# Substitutions in a minibinder against a NIL domain-containing protein

The target was a NIL domain-containing protein from Cyanophyceae.

Target sequence: MTNNNSLTKRIRLRIPKDYHQEPVISRLVSEYGVTVNITAAILGANAVGDGWFDLELQGTDTQIQSALSYLDELSLQVWDDTNQGNW

Starting binder sequence: SEEEEEEAMESAITIVKIVSSNFNYESENLEKVIKYAKKYKKTKSKKILKEIIKNLEKLIEELKKDKEFSLFVDVLEAILFQLKKILKKL

Here is the predicted structure of the unmutated complex.
């Protein structure tokens, strides 16, 4: 019997400042079913720059891979750090 | 899960504090989200969670008036979705 365990994937996501057409982070949770923990958010000095978000995505492997494919489809920059298990 | 609840509250506090400090933004709804999120961590009260959701919804509506907050609105709407999900389990 194989249990479907929740996995955690840590990424850093850059959302361009002018990316206003789609609520990317909210769609990750509402459409792709992952839970998102936002561990850091960095904006430019006057909040006009791009958004940089350190995210923990929690879900099944399928949910996480679908979420990552969505980000790739939007051509958003994603840094994947699979070697930091204790982030 | 219990970890998901704690992480959602920490995410809410983190984002709201960044809005407050980086934009010098003041709002009763902002202060109430922080206050009640901290209280929820101690009490796990369904009533407190409902207050967080109520004030977060109001804060999001305030922030939508200024496009400079659009990325934070996105993040806060994600948190709101997760908090509503937690509320349904209670």
């Amino acid at each position: 019997m194989t249990n479907n365990n929740s996995l955690t994937k840590r990424i850093r996501l850059r959302i361009p400042k002018d990316y206003h057409q789609e609520p990317v982070i909210s769609r990750l949770v509402s459409e792709y079913g992952v839970t998102v923990n936002i561990t850091a958010a960095i904006l430019g000095a006057n909040a006009v720059g791009d958004g940089w978000f350190d995210l923990e995505l929690q879900g099944t492997d399928t949910q996480i891979q679908s979420a990552l494919s969505y980000l790739d489809e939007l051509s958003l920059q994603v840094w994947d750090d699979t070697n930091q298990g204790n982030w | 899960s219990e970890e998901e609840e704690e992480e959602a509250m920490e995410s809410a506090i983190t984002i709201v504090k960044i809005v407050s400090s980086n934009f010098n933004y003041e709002s009763e709804n902002l202060e109430k989200v922080i206050k009640y999120a901290k209280k929820y961590k101690k009490t796990k009260s369904k009533k407190i969670l409902k207050e967080i959701i109520k004030n977060l919804e109001k804060l999001i509506e305030e922030l939508k008036k200024d496009k400079e907050f659009s990325l934070f609105v996105d993040v806060l709407e994600a948190i709101l979705f997760q908090l509503k999900k937690i509320l349904k389990k209670l």

All structures and outcomes described here were computational predictions, and no binding was measured.

## 1. E77D and A78T

The first mutant combined E77D and A78T in binder helix 4 and was predicted to bind far worse than the starting design, which remained the template. Binder A78 had rested against target I25, S26 and V29, whereas E77 only grazed target S26. The mutant had no reliable placement on the target. Crowding by the branched threonine was a plausible cause, but the two substitutions were not separated.

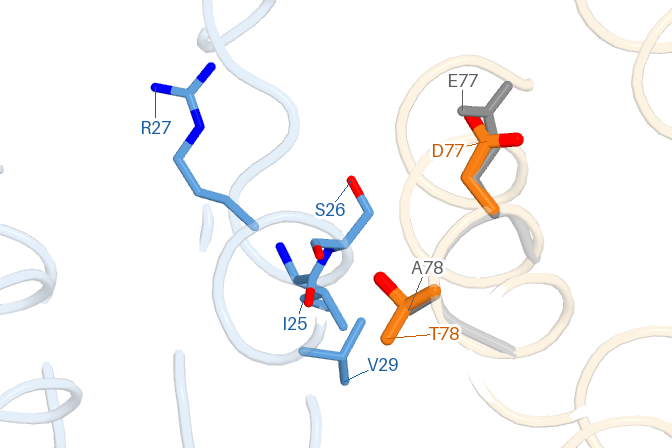
A78T and E77D overlaid on the template's pose near target I25, S26 and V29, with old side chains in gray, new ones in orange and target residues in blue. These views use one predicted model apiece and draw its polar contacts as dashes; the text follows the consensus of the predictions, so the two can differ.

## 2. E68K and D74H

Together, E68K and D74H in helix 4 were predicted to be strongly deleterious. Binder E68 had merely brushed target A47. Binder D74, however, had hydrogen-bonded to the backbone of target V24, I25 and S26, as well as to the S26 side chain. These residues began a target helix, where exposed backbone NH groups typically welcome a carboxylate. No dependable complex emerged, and the loss of the aspartate seemed the likelier reason.

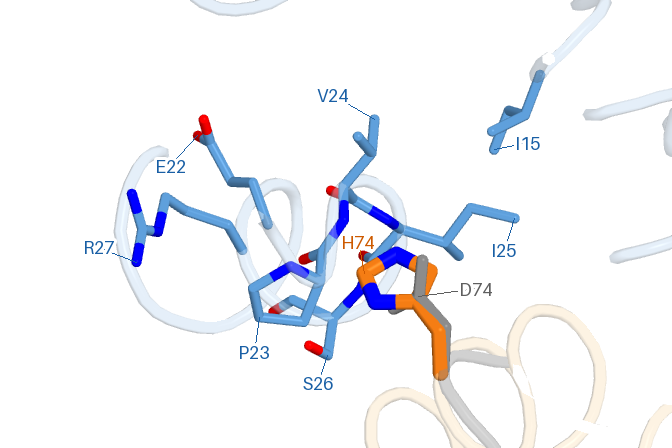
D74H superimposed on the template's pose beside target P23, V24, I25 and S26.

## 3. I15W

The helix 1 substitution I15W was predicted to be neutral and was not kept. Binder I15 had touched target I38, while the larger tryptophan also reached target A41, L43 and F53. Elsewhere, binder E7 lost its packing against target N37, and binder S11 lost both its hydrogen bond to target N37 and its packing on target I38. The wider hydrophobic contact may have been offset by a poorer fit earlier in the helix.

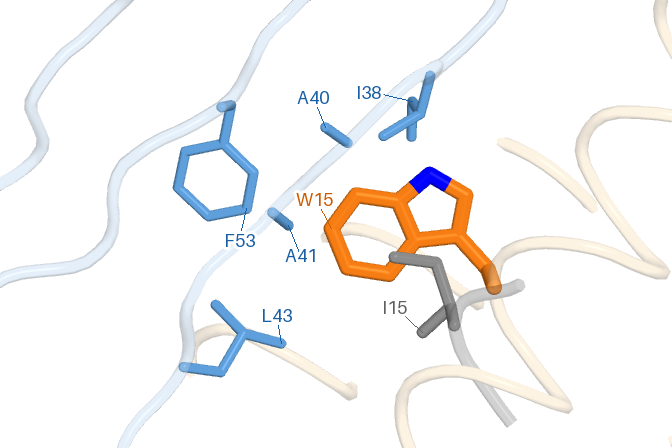
I15W with target I38, A41, L43 and F53.

## 4. D74H

With D74H alone, the design was expected to be a far weaker binder than the template. Its position on the target was again uncertain, so this substitution sufficed without E68K. Histidine is bulkier than aspartate and normally lacks a negative charge, which probably made it a poor partner for the backbone at the start of the target helix.

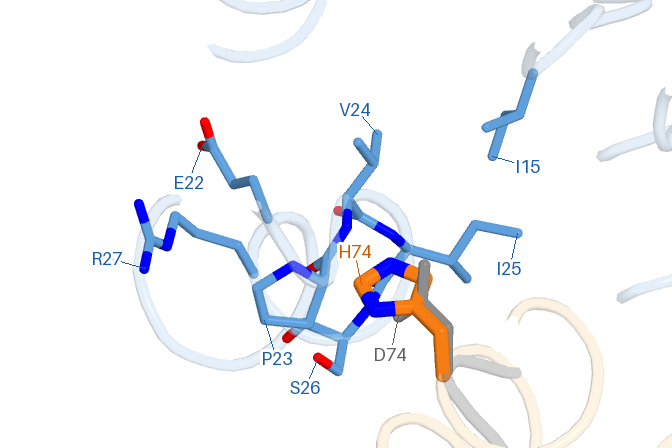
D74H laid onto the template's pose, with target P23 through R27 nearby.

## 5. F23E and D74H

Pairing F23E in helix 1 with D74H gave a mutant that underperformed severely in silico. Binder F23 had made only glancing contact with target L43, and the mutant yielded no trustworthy binding geometry. Because D74H was so damaging by itself, the result said little about glutamate at position 23, except that it offered no rescue.

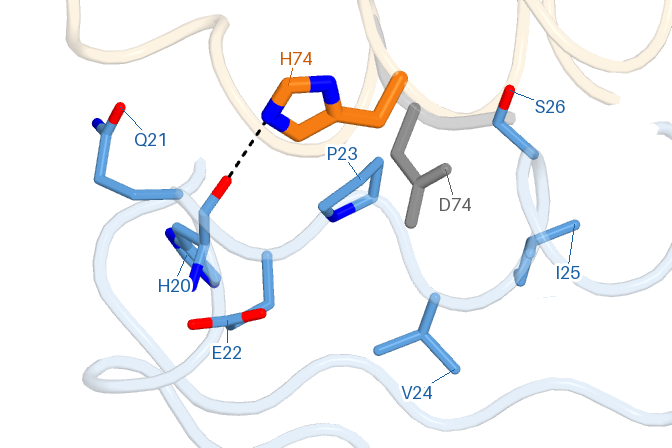
D74H near target H20, P23, V24, I25 and S26.

## 6. I18V

I18V, which removed a methyl group from a helix 1 side chain, was predicted to be beneficial, and this mutant became the template. Valine lay against target A41 just as isoleucine had, and the differences appeared elsewhere. Binder E7 replaced S11 as a hydrogen-bond partner of target N37, the backbone of binder D74 gained a hydrogen bond to target S26, and binder V75 reached target I25. Packing was lost between binder D74 and target V24, and between binder A78 and target S26. The smaller side chain may have let the helices settle differently, although these mixed changes did not clearly explain the gain.

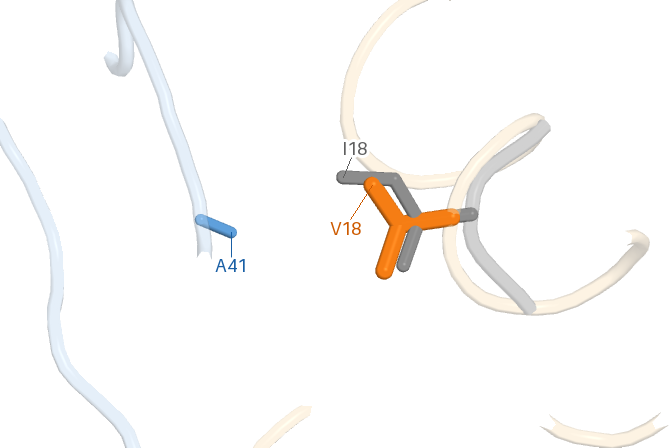
I18V next to target A41.

## 7. A78Y

Made on the new template, the helix 4 mutant A78Y was predicted to bind much worse. Binder A78 had fitted against target I25 and V29, and with tyrosine no convincing complex was obtained. The likely explanation was a space that held a methyl group but not an aromatic ring. The earlier mutant containing A78T was consistent with such a size limit.

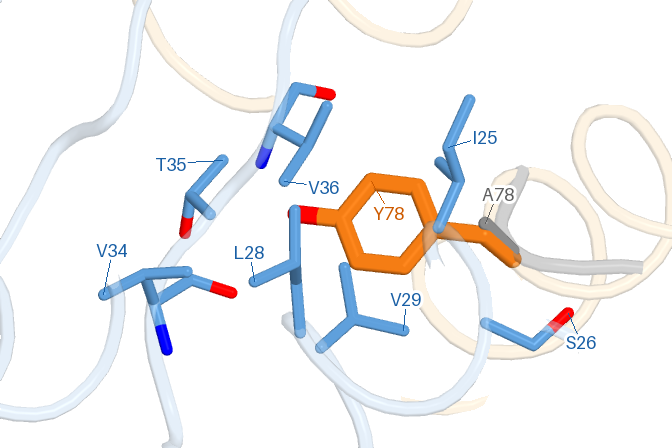
A78Y overlaid on the template's pose among target I25, S26, V29 and V36.

## 8. S11Q and V75G

The mutant carrying S11Q in helix 1 and V75G in helix 4 was expected to be a much weaker binder. Binder S11 had nestled against target I38 and hydrogen-bonded to its backbone, while binder V75 covered a hydrophobic patch formed by target I25, I38 and F53. The mutant could not be positioned with confidence. Glutamine might have been too long for the serine's site, while glycine removed a nonpolar side chain and tends to destabilize helices. Either or both could have been responsible.

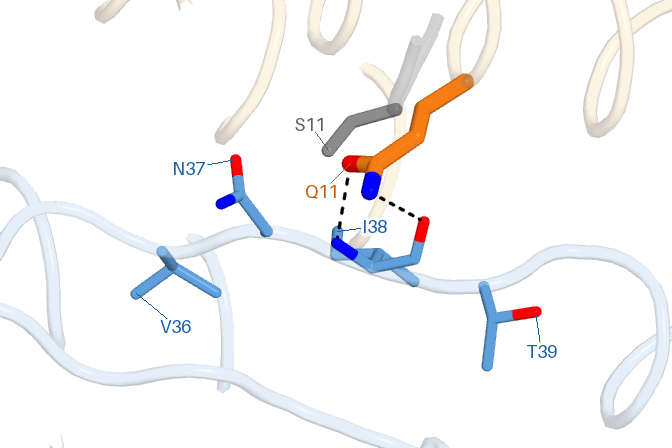
S11Q alongside target V36, N37, I38 and T39.

## 9. E7K and T14I

With E7K and T14I, both in helix 1, the mutant outperformed the template by a wide margin in silico. It became the new template, retaining I18V.

Binder E7 had hydrogen-bonded to target N37 and Q58 but sat close to the negatively charged target E56. Lysine gave up those hydrogen bonds, stayed against N37 and formed a salt bridge with E56. Binder T14 had only skimmed the target strand, whereas isoleucine packed against target I38 and T39. In addition, binder I15 met target F53 and binder N22 met target L43, although binder I79 lost contact with target I38.

Turning repulsion into attraction and adding nonpolar packing were both plausible benefits. Neither substitution was tried alone, so the credit could not be divided.

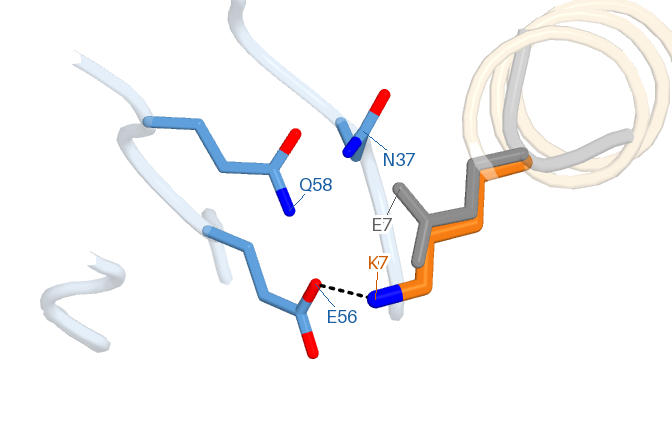
E7K with target N37, E56 and Q58.

## 10. D66E

D66E, in a binder loop, was predicted to be neutral, and the template stayed as it was. Neither side chain made a persistent contact with the target. A substitution that preserved the charge away from the interface presumably had little to act on.

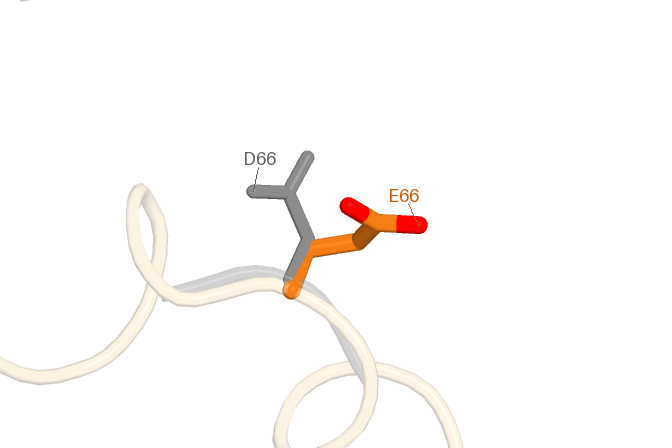
D66E, with no target residue near enough to be shown.

## 11. F23L

The helix 1 mutant F23L was predicted to bind about as well as the template and was not carried forward. In this template binder F23 leaned on target L43, and leucine did not maintain that contact. Binder L71 picked up contact with L43, while binder N22 exchanged its packing on L43 for a hydrogen bond to that residue's backbone. Contacts from binder I15 to target F53 and from binder V75 to target I38 also disappeared. The ring thus seemed dispensable, perhaps because other residues kept target L43 engaged.

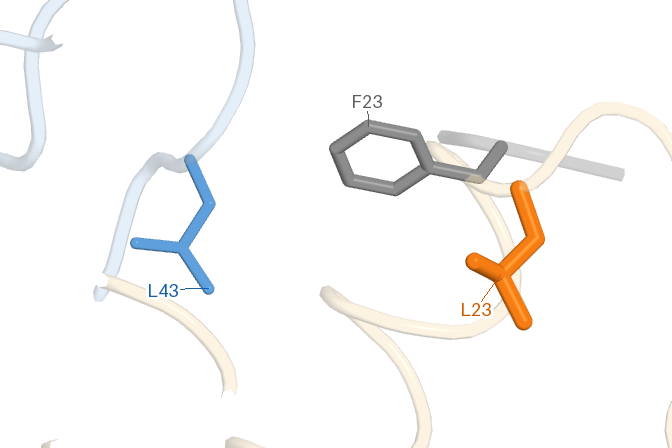
F23L beside target L43.

## 12. E4K

Reversing a charge early in helix 1 with E4K made no appreciable difference in silico, so E4 was retained. The glutamate had no lasting contact with the target, and lysine only brushed target T35 and Q58. Unlike the same substitution at position 7, this one formed no salt bridge, suggesting that added positive charge was of little use without a nearby partner.

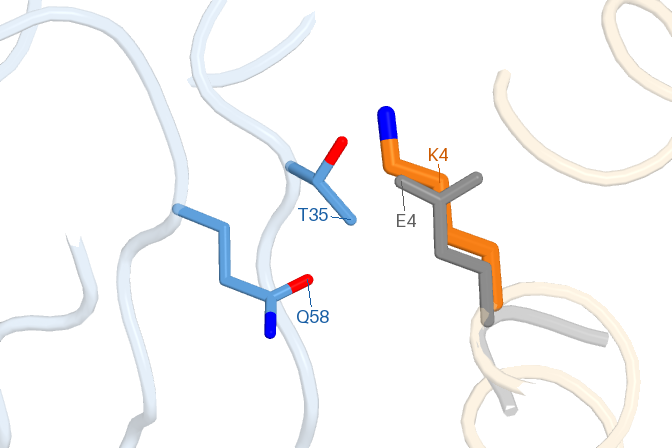
E4K near target T35 and Q58.

## 13. S11R

S11R in helix 1 was predicted to be highly deleterious. Serine's short hydroxyl-bearing side chain had reached the backbone of target I38, and the arginine mutant had no reliable bound arrangement. The binder helix probably approached the target strand too closely to admit a long side chain. That reading also fitted the mutant containing S11Q, but here the effect belonged to position 11 alone.

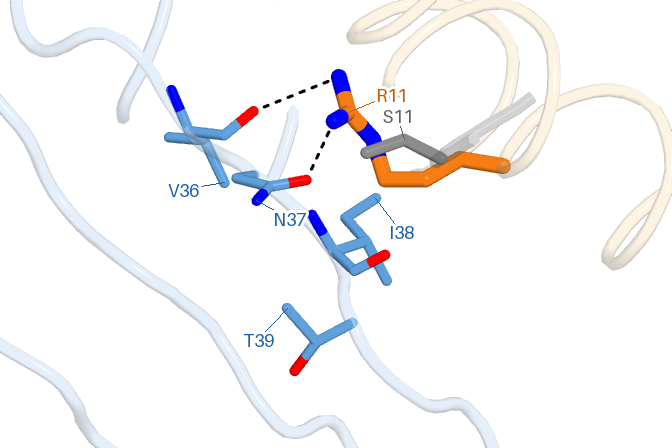
S11R with target residues V36 through T39.

## 14. E4S and F72L

Combining E4S in helix 1 with F72L in helix 4 produced a mutant that was predicted to bind worse. Binder F72 had packed against target L43, whereas leucine made only marginal contact with target L43 and A47. Binder S4 scarcely reached target Q58.

Other contacts shifted too. Binder I14, I15 and N22 lost their packing on target I38, F53 and L43, respectively, while binder F23, L71 and A78 gained contacts with target N46, L43 and S26. Since position 4 had tolerated lysine, losing the F72 ring seemed the more probable cause, though it was not isolated.

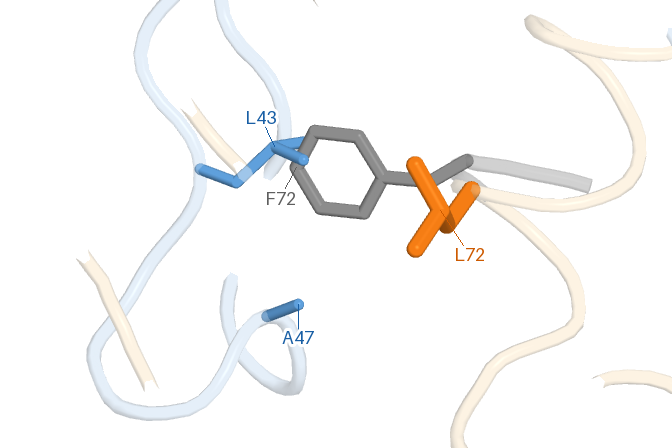
F72L near target L43 and A47.

## 15. D74G

The helix 4 mutant D74G greatly underperformed the template in silico. Glycine lost the hydrogen bonds to target V24, I25 and S26 and kept only faint contact with target P23 and S26. Since both the larger histidine and the smaller glycine fared badly, crowding alone could not account for this position's sensitivity. The common factor appeared to be loss of the carboxylate that capped the target helix.

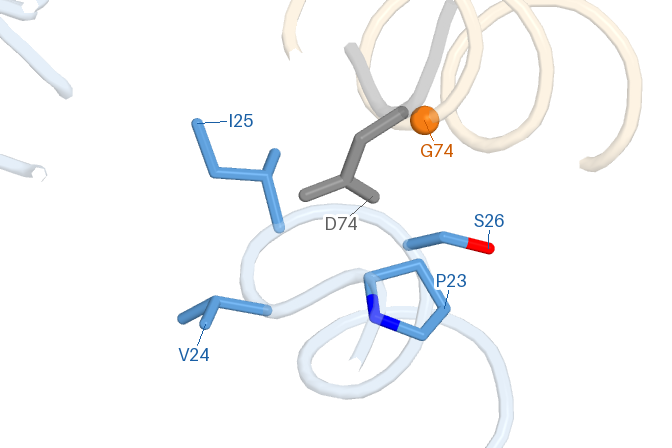
D74G with target P23, V24, I25 and S26.

## 16. F81K and Q82K

With F81K and Q82K in helix 4, the design was expected to be a far weaker binder. Binder F81 had lain across target V29 and S30. Binder Q82 had contacted target V29, T35 and V36 and hydrogen-bonded to the V36 backbone. No credible complex was predicted for the mutant. Adjacent lysines were probably poor replacements for a broad nonpolar ring and a neutral amide, but their separate effects remained unknown.

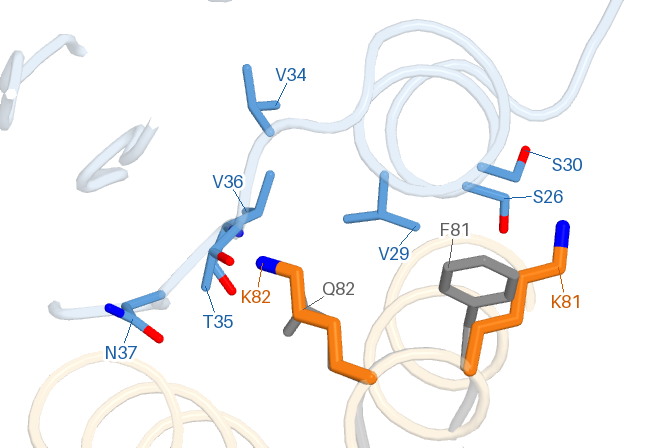
F81K and Q82K superimposed on the template's pose near target V29, S30, T35 and V36.

## The best design and what the predictions favored

The best design was mutant 9, which carried E7K, T14I and I18V and was predicted to bind far better than the starting design.

Final binder sequence: SEEEEEKAMESAIIIVKVVSSNFNYESENLEKVIKYAKKYKKTKSKKILKEIIKNLEKLIEELKKDKEFSLFVDVLEAILFQLKKILKKL

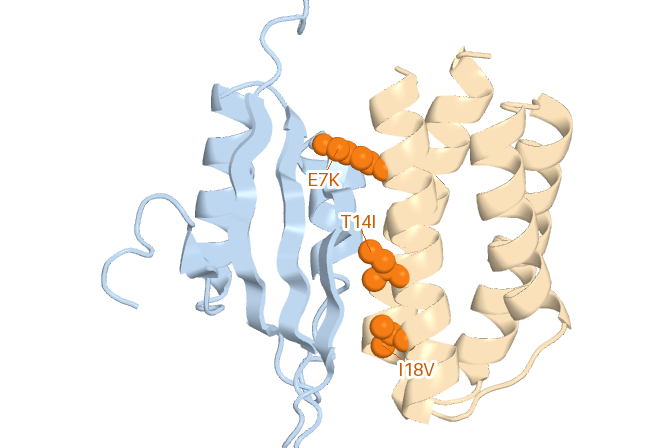
The whole final complex, with the target in pale blue, the binder in pale orange and the E7K, T14I and I18V side chains as orange spheres.

On binder helix 4, the predictions favored aspartate at position 74, facing the backbone at the start of the target helix, and a small alanine at position 78 against target I25 and V29. Nonpolar binder residues L71, F72, V75 and F81 covered the surrounding surface, and Q82 supplied a hydrogen bond to the backbone of target V36. Support for keeping F72, V75, F81 and Q82 came only from paired substitutions, and L71 was never varied.

On binder helix 1, they favored a small hydrogen-bonding serine at position 11 and valine over isoleucine at position 18. They also favored the combination of a positive lysine at position 7, near target E56, and a nonpolar isoleucine at position 14, against target I38 and T39. Binder positions 4, 15, 23 and 66 each tolerated a substitution without benefit.

The changes most clearly to avoid were removing the carboxylate at binder position 74 and placing large side chains at positions 11 or 78.